Researcher: The target is a DUF2202 domain-containing protein from Spirosomataceae.

Target sequence: MKNVLIYSALFTLLVFTNSCKDNQNTVSPILSTEVENALKATLEDEYKAQVTYQRILNDFGKDTRPFVNIKSAEVKHANSISNLMNNYNLVVPSNEFDVNEMPTFNTVKEACALGVIAEIANIELYDSYLSLDMPADVRIVFENNRSASLNNHLPAFENCSK

Starting nanobody, numbered sequentially along the chain: EVQLQASGGGLVQAGGSLRLSCAASGRTDNINIMAWFRQAPGKEREFVTAISVSNNRKSYTDSVKGRFTISRDNAKNTVYLEMNSLKPEDTAVYYCATFMEGRGRGGIHHLFILYWGQGTQVTVSS

Predicted complex (target, then binder):
């Protein structure tokens, strides 16, 4: 389930323990360098997926399935990551991918095969970072985003690529 | 600057087997995924299978599951497509493709760069 409020509640509960009463001396949650890099890399991958799928929508029509639905999901995934970064006082990079640099295809079926490839890469990226020690709020977002790619997006692209 | 060499196609009877290979050469250090596509006469090119270089995660189109197997040679940047229980509808030109990370305009972003090999003909007679 993609519920940022659930993550916020868990985060609030974790942060609330022992730190709310000593404002000037509380240690803010500090991410390891590795977790900061994971947030940046996963955000960049979600941005790339958005723009890749937007190019396909531009070329084949704004309602082309499954691209319209999955591109919308990638926007939500990027937002969940950028919200984590804001909560940890990190600078959130903007989406700098250029739709005109994305690959093009002659048919929707071929474009769906790119979707398969992109989702495999996305799942692998999350898998590589989920081995890190990370706060529960980060882990939940990564697991939810990975689950969407594995259980929803990849099967949808496999089906439209045949 | 990647070159893909697909080979192993030919004529077989229905029920037969073939093994295709695709060797990558040139600048191969950023290859992320290697894949097979096919194009039957009068049809669009379609996805067949892919393998992730880093963890061997595999994907197959439904029509080939259980009959085709993708694998990789760790030493040679080569992928194989083992095709068993071949059917006339498997007749197509088979293309090897690779997806790599590259840099976009300004050198900042990691884009997918798609490279295609030459095709190899597979013909399955009934």
């Amino acid at each position: 389930m993609k519920n940022v409020l659930i993550y916020s509640a868990l985060f609030t509960l974790l942060v609330f323990t022992n730190s709310c009463k000593d404002n000037q001396n509380t240690v803010s949650p500090i991410l390891s360098t590795e977790v900061e890099n994971a947030l940046k890399a996963t955000l960049e991958d979600e941005y790339k997926a958005q723009v890749t799928y937007q190019r396909i929508l531009n070329d084949f029509g704004k309602d082309t399935r499954p691209f319209v639905n999955i591109k919308s999901a990638e926007v939500k995934h990027a937002n969940s990551i950028s919200n984590l970064m804001n909560n940890y006082n990190l600078v959130v990079p903007s989406n700098e991918f250029d739709v005109n640099e994305m690959p093009t295809f002659n048919t929707v079926k071929e474009a769906c095969a790119l979707g398969v490839i992109a989702e495999i890469a996305n799942i692998e990226l999350y898998d590589s970072y989920l081995s890190l020690d990370m706060p529960a709020d980060v882990r939940i977002v990564f697991e939810n985003n990975r689950s969407a790619s594995l259980n929803n997006h990849l099967p949808a692209f496999e089906n439209c690529s045949k | 600057e990647v070159q893909l060499q697909a080979s192993g196609g030919g004529l077989v009877q229905a029920g037969g087997s073939l093994r295709l290979s695709c060797a990558a050469s040139g600048r191969t250090d950023n290859i992320n995924i290697m894949a097979w596509f096919r194009q039957a006469p009068g049809k669009e090119r379609e996805f067949v299978t892919a393998i992730s270089v880093s963890n061997n995660r595999k994907s197959y189109t439904d029509s080939v599951k259980g009959r085709f197997t993708i694998s990789r040679d760790n030493a040679k940047n080569t992928v194989y497509l083992e095709m068993n229980s071949l059917k006339p509808e498997d007749t197509a030109v088979y293309y090897c493709a690779t997806f790599m990370e590259g840099r976009g305009r300004g050198g900042i972003h990691h884009l997918f760069i798609l490279y295609w090999g030459q095709g190899t003909q597979v013909t399955v007679s009934s």

All structures and effects on binding here are computed by a model, and none has been measured.

What does A50N do, in the binder's CDR2?

Modeller: It comes out far behind the starting design in the prediction. Ala50 only grazes the target's Ile117 and Ile120, and with Asn there the model cannot place the binder reliably. A larger, polar amide probably fits badly against those hydrophobic side chains, where it would find few hydrogen-bond partners.

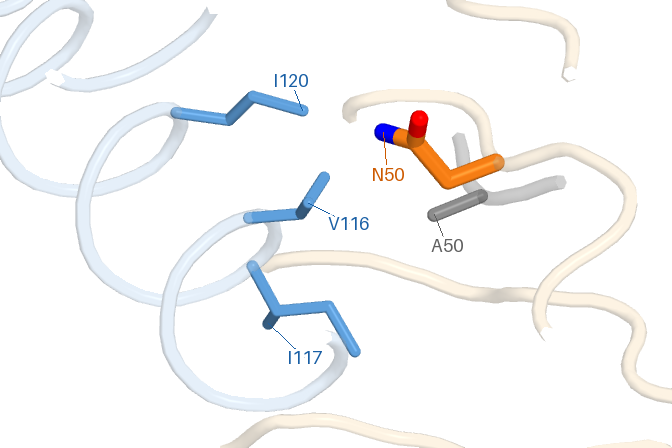
A50N beside the target's Val116, Ile117 and Ile120, with the old side chain gray, the new one orange and target residues blue. Each close-up shows one of several predicted models, with close polar atoms joined by dashes; only those that persist from model to model count as bonds in the text.

Researcher: And V53R, further along CDR2?

Modeller: That mutant is a better predicted binder and becomes the running best. Neither Val53 nor Arg53 keeps a consistent contact with the target, so the interface doesn't explain the gain. A polar side chain may simply suit this part of the loop better than a hydrophobic one.

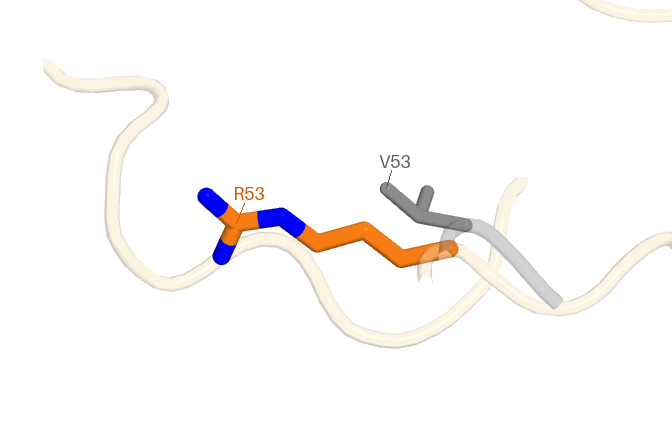
V53R, with no target residue near enough to be drawn.

Researcher: What happens if F112S is added in CDR3?

Modeller: It scores below the running best, so Phe stays. The ring lies against the target's Lys48 and Ala118, whereas the small Ser only skims Lys48. Elsewhere, the binder's Glu44 gains a salt bridge to the target's Lys109, and the binder's Arg57 leaves the target's Ile123. Lost nonpolar contact may contribute to the drop in this background.

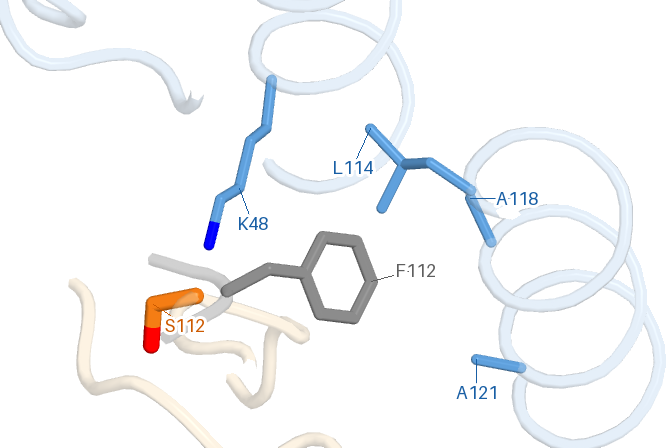
F112S with the target's Lys48, Leu114, Ala118 and Ala121.

Researcher: How about its neighbour, with L111V?

Modeller: L111V is predicted to be beneficial and is carried forward. Leu111 rests against the target's Phe97 and Glu101, while the shorter Val meets Met102 instead. The binder's own Glu101 gains a salt bridge to the target's Lys48, and its His109 hydrogen-bonds to the backbone of the target's Glu96. Backbone hydrogen bonds from the binder's Arg105 and His110 are lost. CDR3 seems to settle differently, so the benefit may extend beyond one hydrophobic contact.

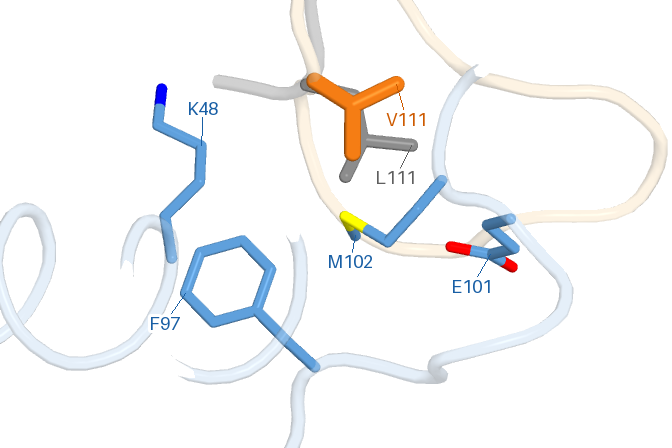
L111V with the target's Lys48, Phe97, Glu101 and Met102.

Researcher: What does S59D do in CDR2?

Modeller: It is a poorer predicted binder than the running best and is dropped. Ser59 hydrogen-bonds to the target's Glu158. Asp touches the target's Ile120 but loses that bond and puts a negative charge near Glu158. Several other contacts shift, but replacing a hydrogen-bond donor with a repelling carboxylate is the likeliest cause.

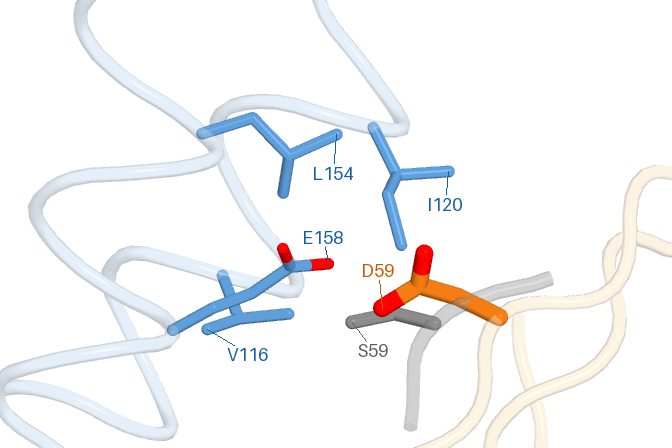
S59D with the target's Val116, Ile120, Leu154 and Glu158.

Researcher: And R57T, in the same loop?

Modeller: This mutant scores far above the running best and replaces it. Arg57 forms a salt bridge with the target's Asp127 in the starting design, but by this stage it just leans on Ile120, with its positive charge near the target's Arg146. Thr keeps the Ile120 contact without the charge, which plausibly relieves repulsion. The binder's Ser54 also gains a backbone hydrogen bond to the target's Glu124, and its Arg105 and Gly106 gain them to the target's Glu101. A few contacts go, including the salt bridge to Lys48.

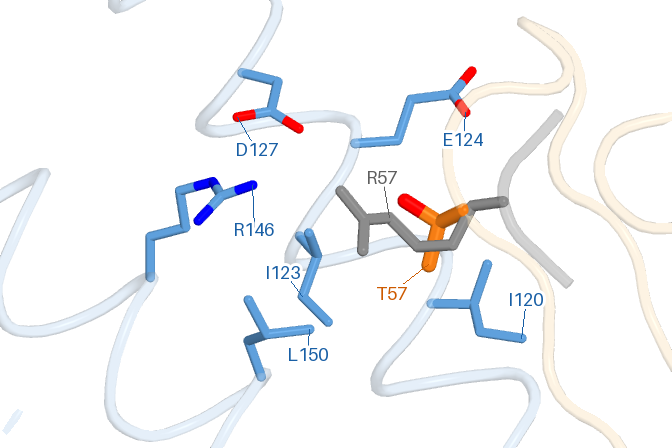
R57T with the target's Ile120, Ile123, Glu124, Asp127, Arg146 and Leu150.

Researcher: With Val111 and Thr57 in place, how does F112S fare?

Modeller: Here it is predicted to be neutral, and Phe is retained. The ring now meets the target's Ala118 and Ala121, while Ser again only brushes Lys48. At the target's Glu101, the binder gains a salt bridge from Arg105 and loses the bond from Gly106. That salt bridge might compensate for the ring, whose value evidently depends on the rest of the design.

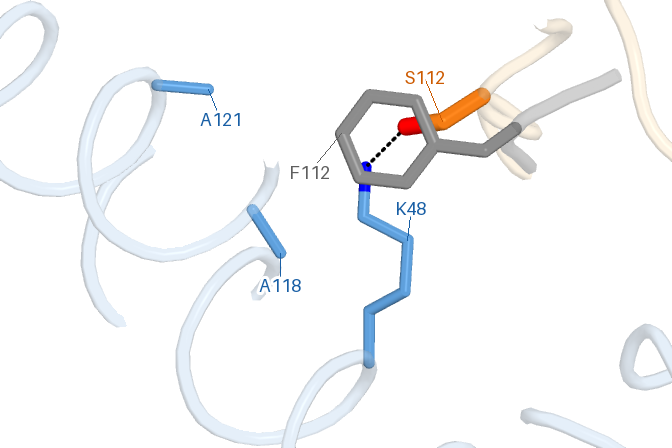
F112S with the target's Lys48, Ala118 and Ala121.

Researcher: What about H109Y, also in CDR3?

Modeller: It comes out level in the prediction, so His stays. Both rings sit against the target's Glu96 and Phe97. His hydrogen-bonds to the target's Glu44, whereas Tyr bonds to the target's Glu101, which loses its bond from the binder's Gly106. It looks like an even exchange between two polar aromatic side chains.

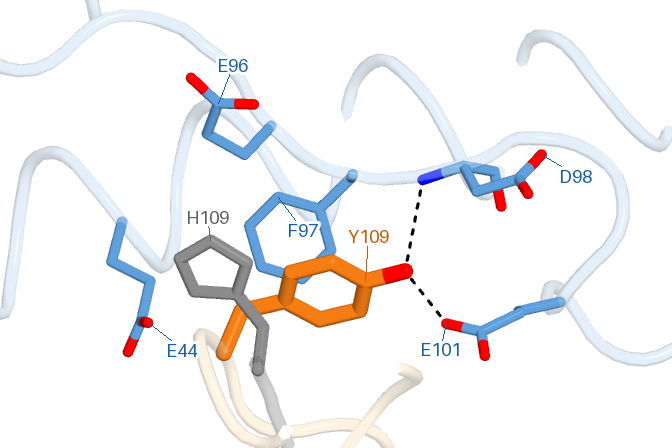
H109Y with the target's Glu44, Glu96, Phe97, Asp98 and Glu101.

Researcher: How does S52R do in CDR2?

Modeller: It scores far below the running best and is discarded. Ser52 hydrogen-bonds to the target's Glu124, and the Arg mutant has no dependable predicted binding arrangement. Although Arg complements glutamate in charge, it is probably too long for a spot where Ser already reaches the target's helix.

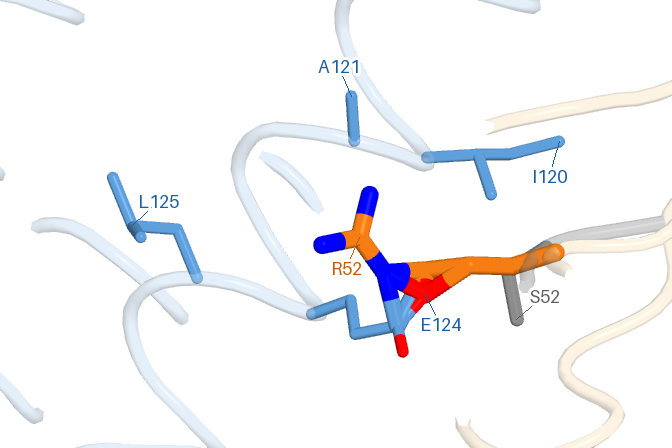
S52R with the target's Ile120, Ala121, Glu124 and Leu125.

Researcher: And F99I, near the base of CDR3?

Modeller: The two designs score about the same, and the running best is unchanged. Phe99 contacts the target's Leu114 and Ile117, while Ile keeps only Ile117. The binder's Glu44 also ends up near the target's like-charged Glu110. Hydrophobic contact with Ile117 may be enough to match Phe, even without a ring.

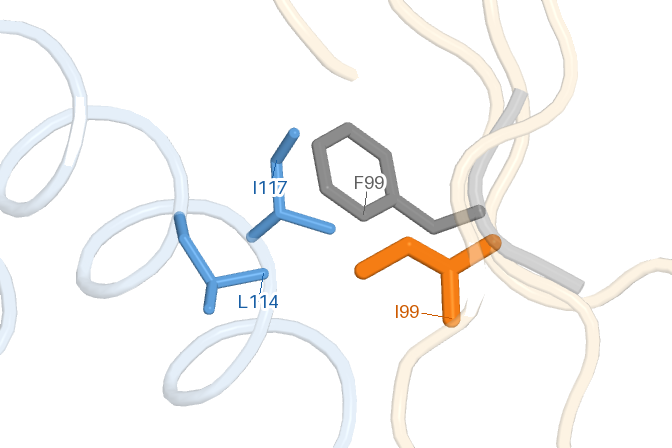
F99I with the target's Leu114 and Ile117.

Researcher: What does I33V do in CDR1?

Modeller: It comes out ahead in the prediction and joins the running best. Val touches the same target residues as Ile, namely Ile117, Ile120 and Ala121. The binder's framework Phe37 now reaches Ile117, and the binder's Glu101 regains its salt bridge to Lys48, while the backbone bonds from its Arg105 and Gly106 disappear. Having one carbon fewer may let the nanobody sit more snugly on this hydrophobic helix.

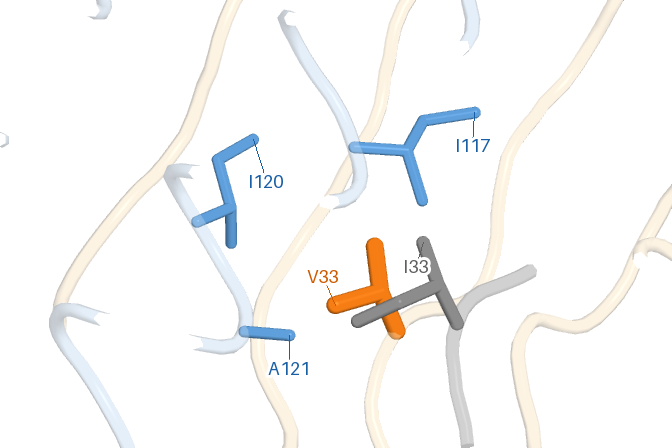
I33V with the target's Ile117, Ile120 and Ala121.

Researcher: Back in CDR2, what about R53S?

Modeller: The predicted effect is neutral, so Arg remains. Arg53 by now makes glancing contact with the target's Glu124, while Ser hydrogen-bonds to it through both backbone and side chain. The binder's Asn55 also meets Glu124 and bonds to the target's Asp127. These extra bonds bring no net gain, perhaps because water satisfies the same groups about as well.

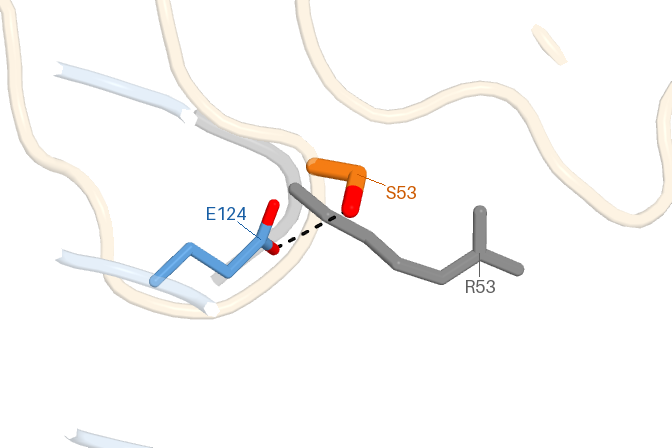
R53S with the target's Glu124.

Researcher: How does F99Y compare?

Modeller: It is a better predicted binder and takes over as the running best. In this background Phe99 touches the target's Leu114, Ile117, Ala118 and Ala121, whereas Tyr keeps just Ile117 and Ala121. No new hydrogen bond to the target appears, so the contacts don't account for the improvement. As with Ile, losing contact with Leu114 seems affordable.

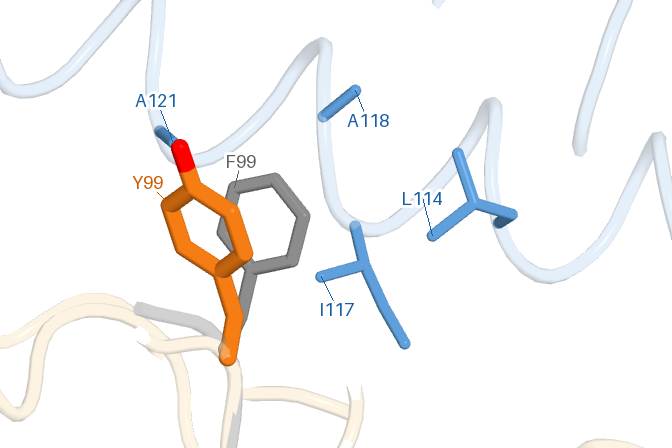
F99Y with the target's Leu114, Ile117, Ala118 and Ala121.

Researcher: And H110P in CDR3?

Modeller: It scores on a par with the running best and isn't adopted. His110 only brushes the target's Lys48 and Phe97, and Pro just brushes Phe97. The binder's His109 loses its bond to the backbone of the target's Glu96. Position 110 seems peripheral enough to tolerate even proline's constrained backbone.

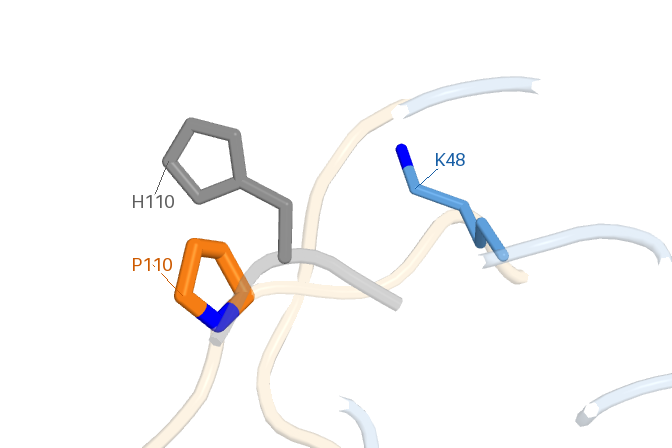
H110P with the target's Lys48.

Researcher: What does R53N do in CDR2?

Modeller: It comes out even in the prediction, and Arg is kept. Asn replaces Arg's slight contact with the target's Glu124 with a backbone hydrogen bond. The binder's Asn55 again engages Glu124 and Asp127, and its Phe47 reaches the target's Ile117. Since Ser and Asn both match Arg, positive charge at position 53 appears unnecessary.

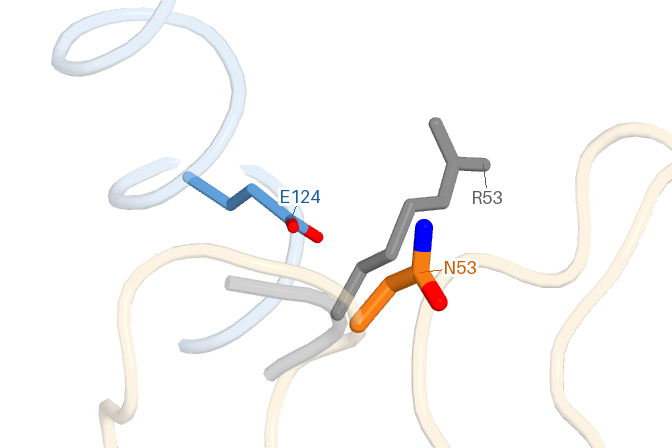
R53N with the target's Glu124.

Researcher: And N56S, in the same loop?

Modeller: That change is predicted to be neutral and is left out. Asn56 has no lasting contact with the target, and Ser only skims the target's Glu124 and Asp127. Exchanging small polar residues at the rim of the interface probably alters little.

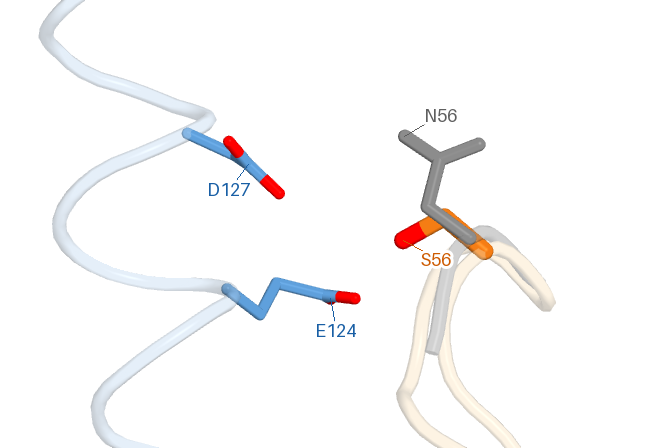
N56S with the target's Glu124 and Asp127.

Researcher: Which design is best overall?

Modeller: The one carrying I33V+V53R+R57T+F99Y+L111V. It is a far better predicted binder than the start, and its interface is modelled with confidence.

Its sequence is: EVQLQASGGGLVQAGGSLRLSCAASGRTDNINVMAWFRQAPGKEREFVTAISRSNNTKSYTDSVKGRFTISRDNAKNTVYLEMNSLKPEDTAVYYCATYMEGRGRGGIHHVFILYWGQGTQVTVSS

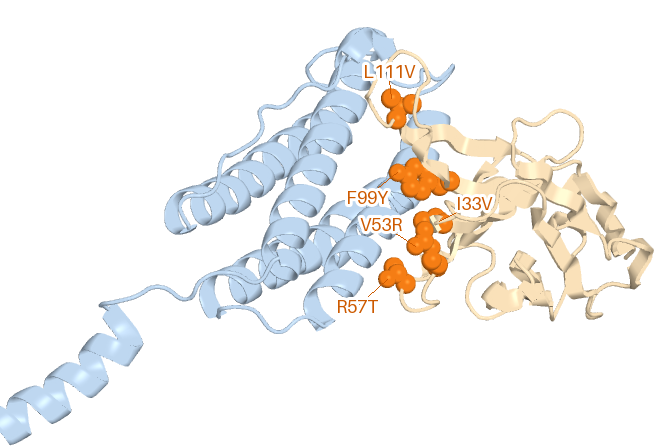
The whole final complex, with the target pale blue, the binder pale orange and the side chains that differ from the start as orange spheres.

Researcher: So what does this target want from a binder?

Modeller: The predictions favor compact nonpolar contact with the target's helical patch of Ala113, Val116, Ile117, Ile120 and Ala121. The binder covers it with Val33, Phe37, Phe47, Thr57, Tyr99 and its own Leu114. Val is preferred to Ile at position 33, Tyr to Phe at 99, and uncharged Thr to Arg at 57, near the target's Arg146.

Around that patch, they favor small hydrogen-bond donors facing the target's acids, with Ser52 and Ser54 at Glu124 and Ser59 at Glu158. The binder's Asp62 and Glu101 pair with the target's Lys162 and Lys48, though neither is varied here. In CDR3, Val111 suits the target's Met102, and His or Tyr at 109 lies against the target's Glu96 and Phe97.

The binder's positions 53, 56 and 110 tolerate some variation, with polar residues favored at 53. Phe112 is worth keeping, since Ser there is at best neutral. The predictions argue against a larger polar residue at 50, a long side chain at 52 and a negative charge at 59.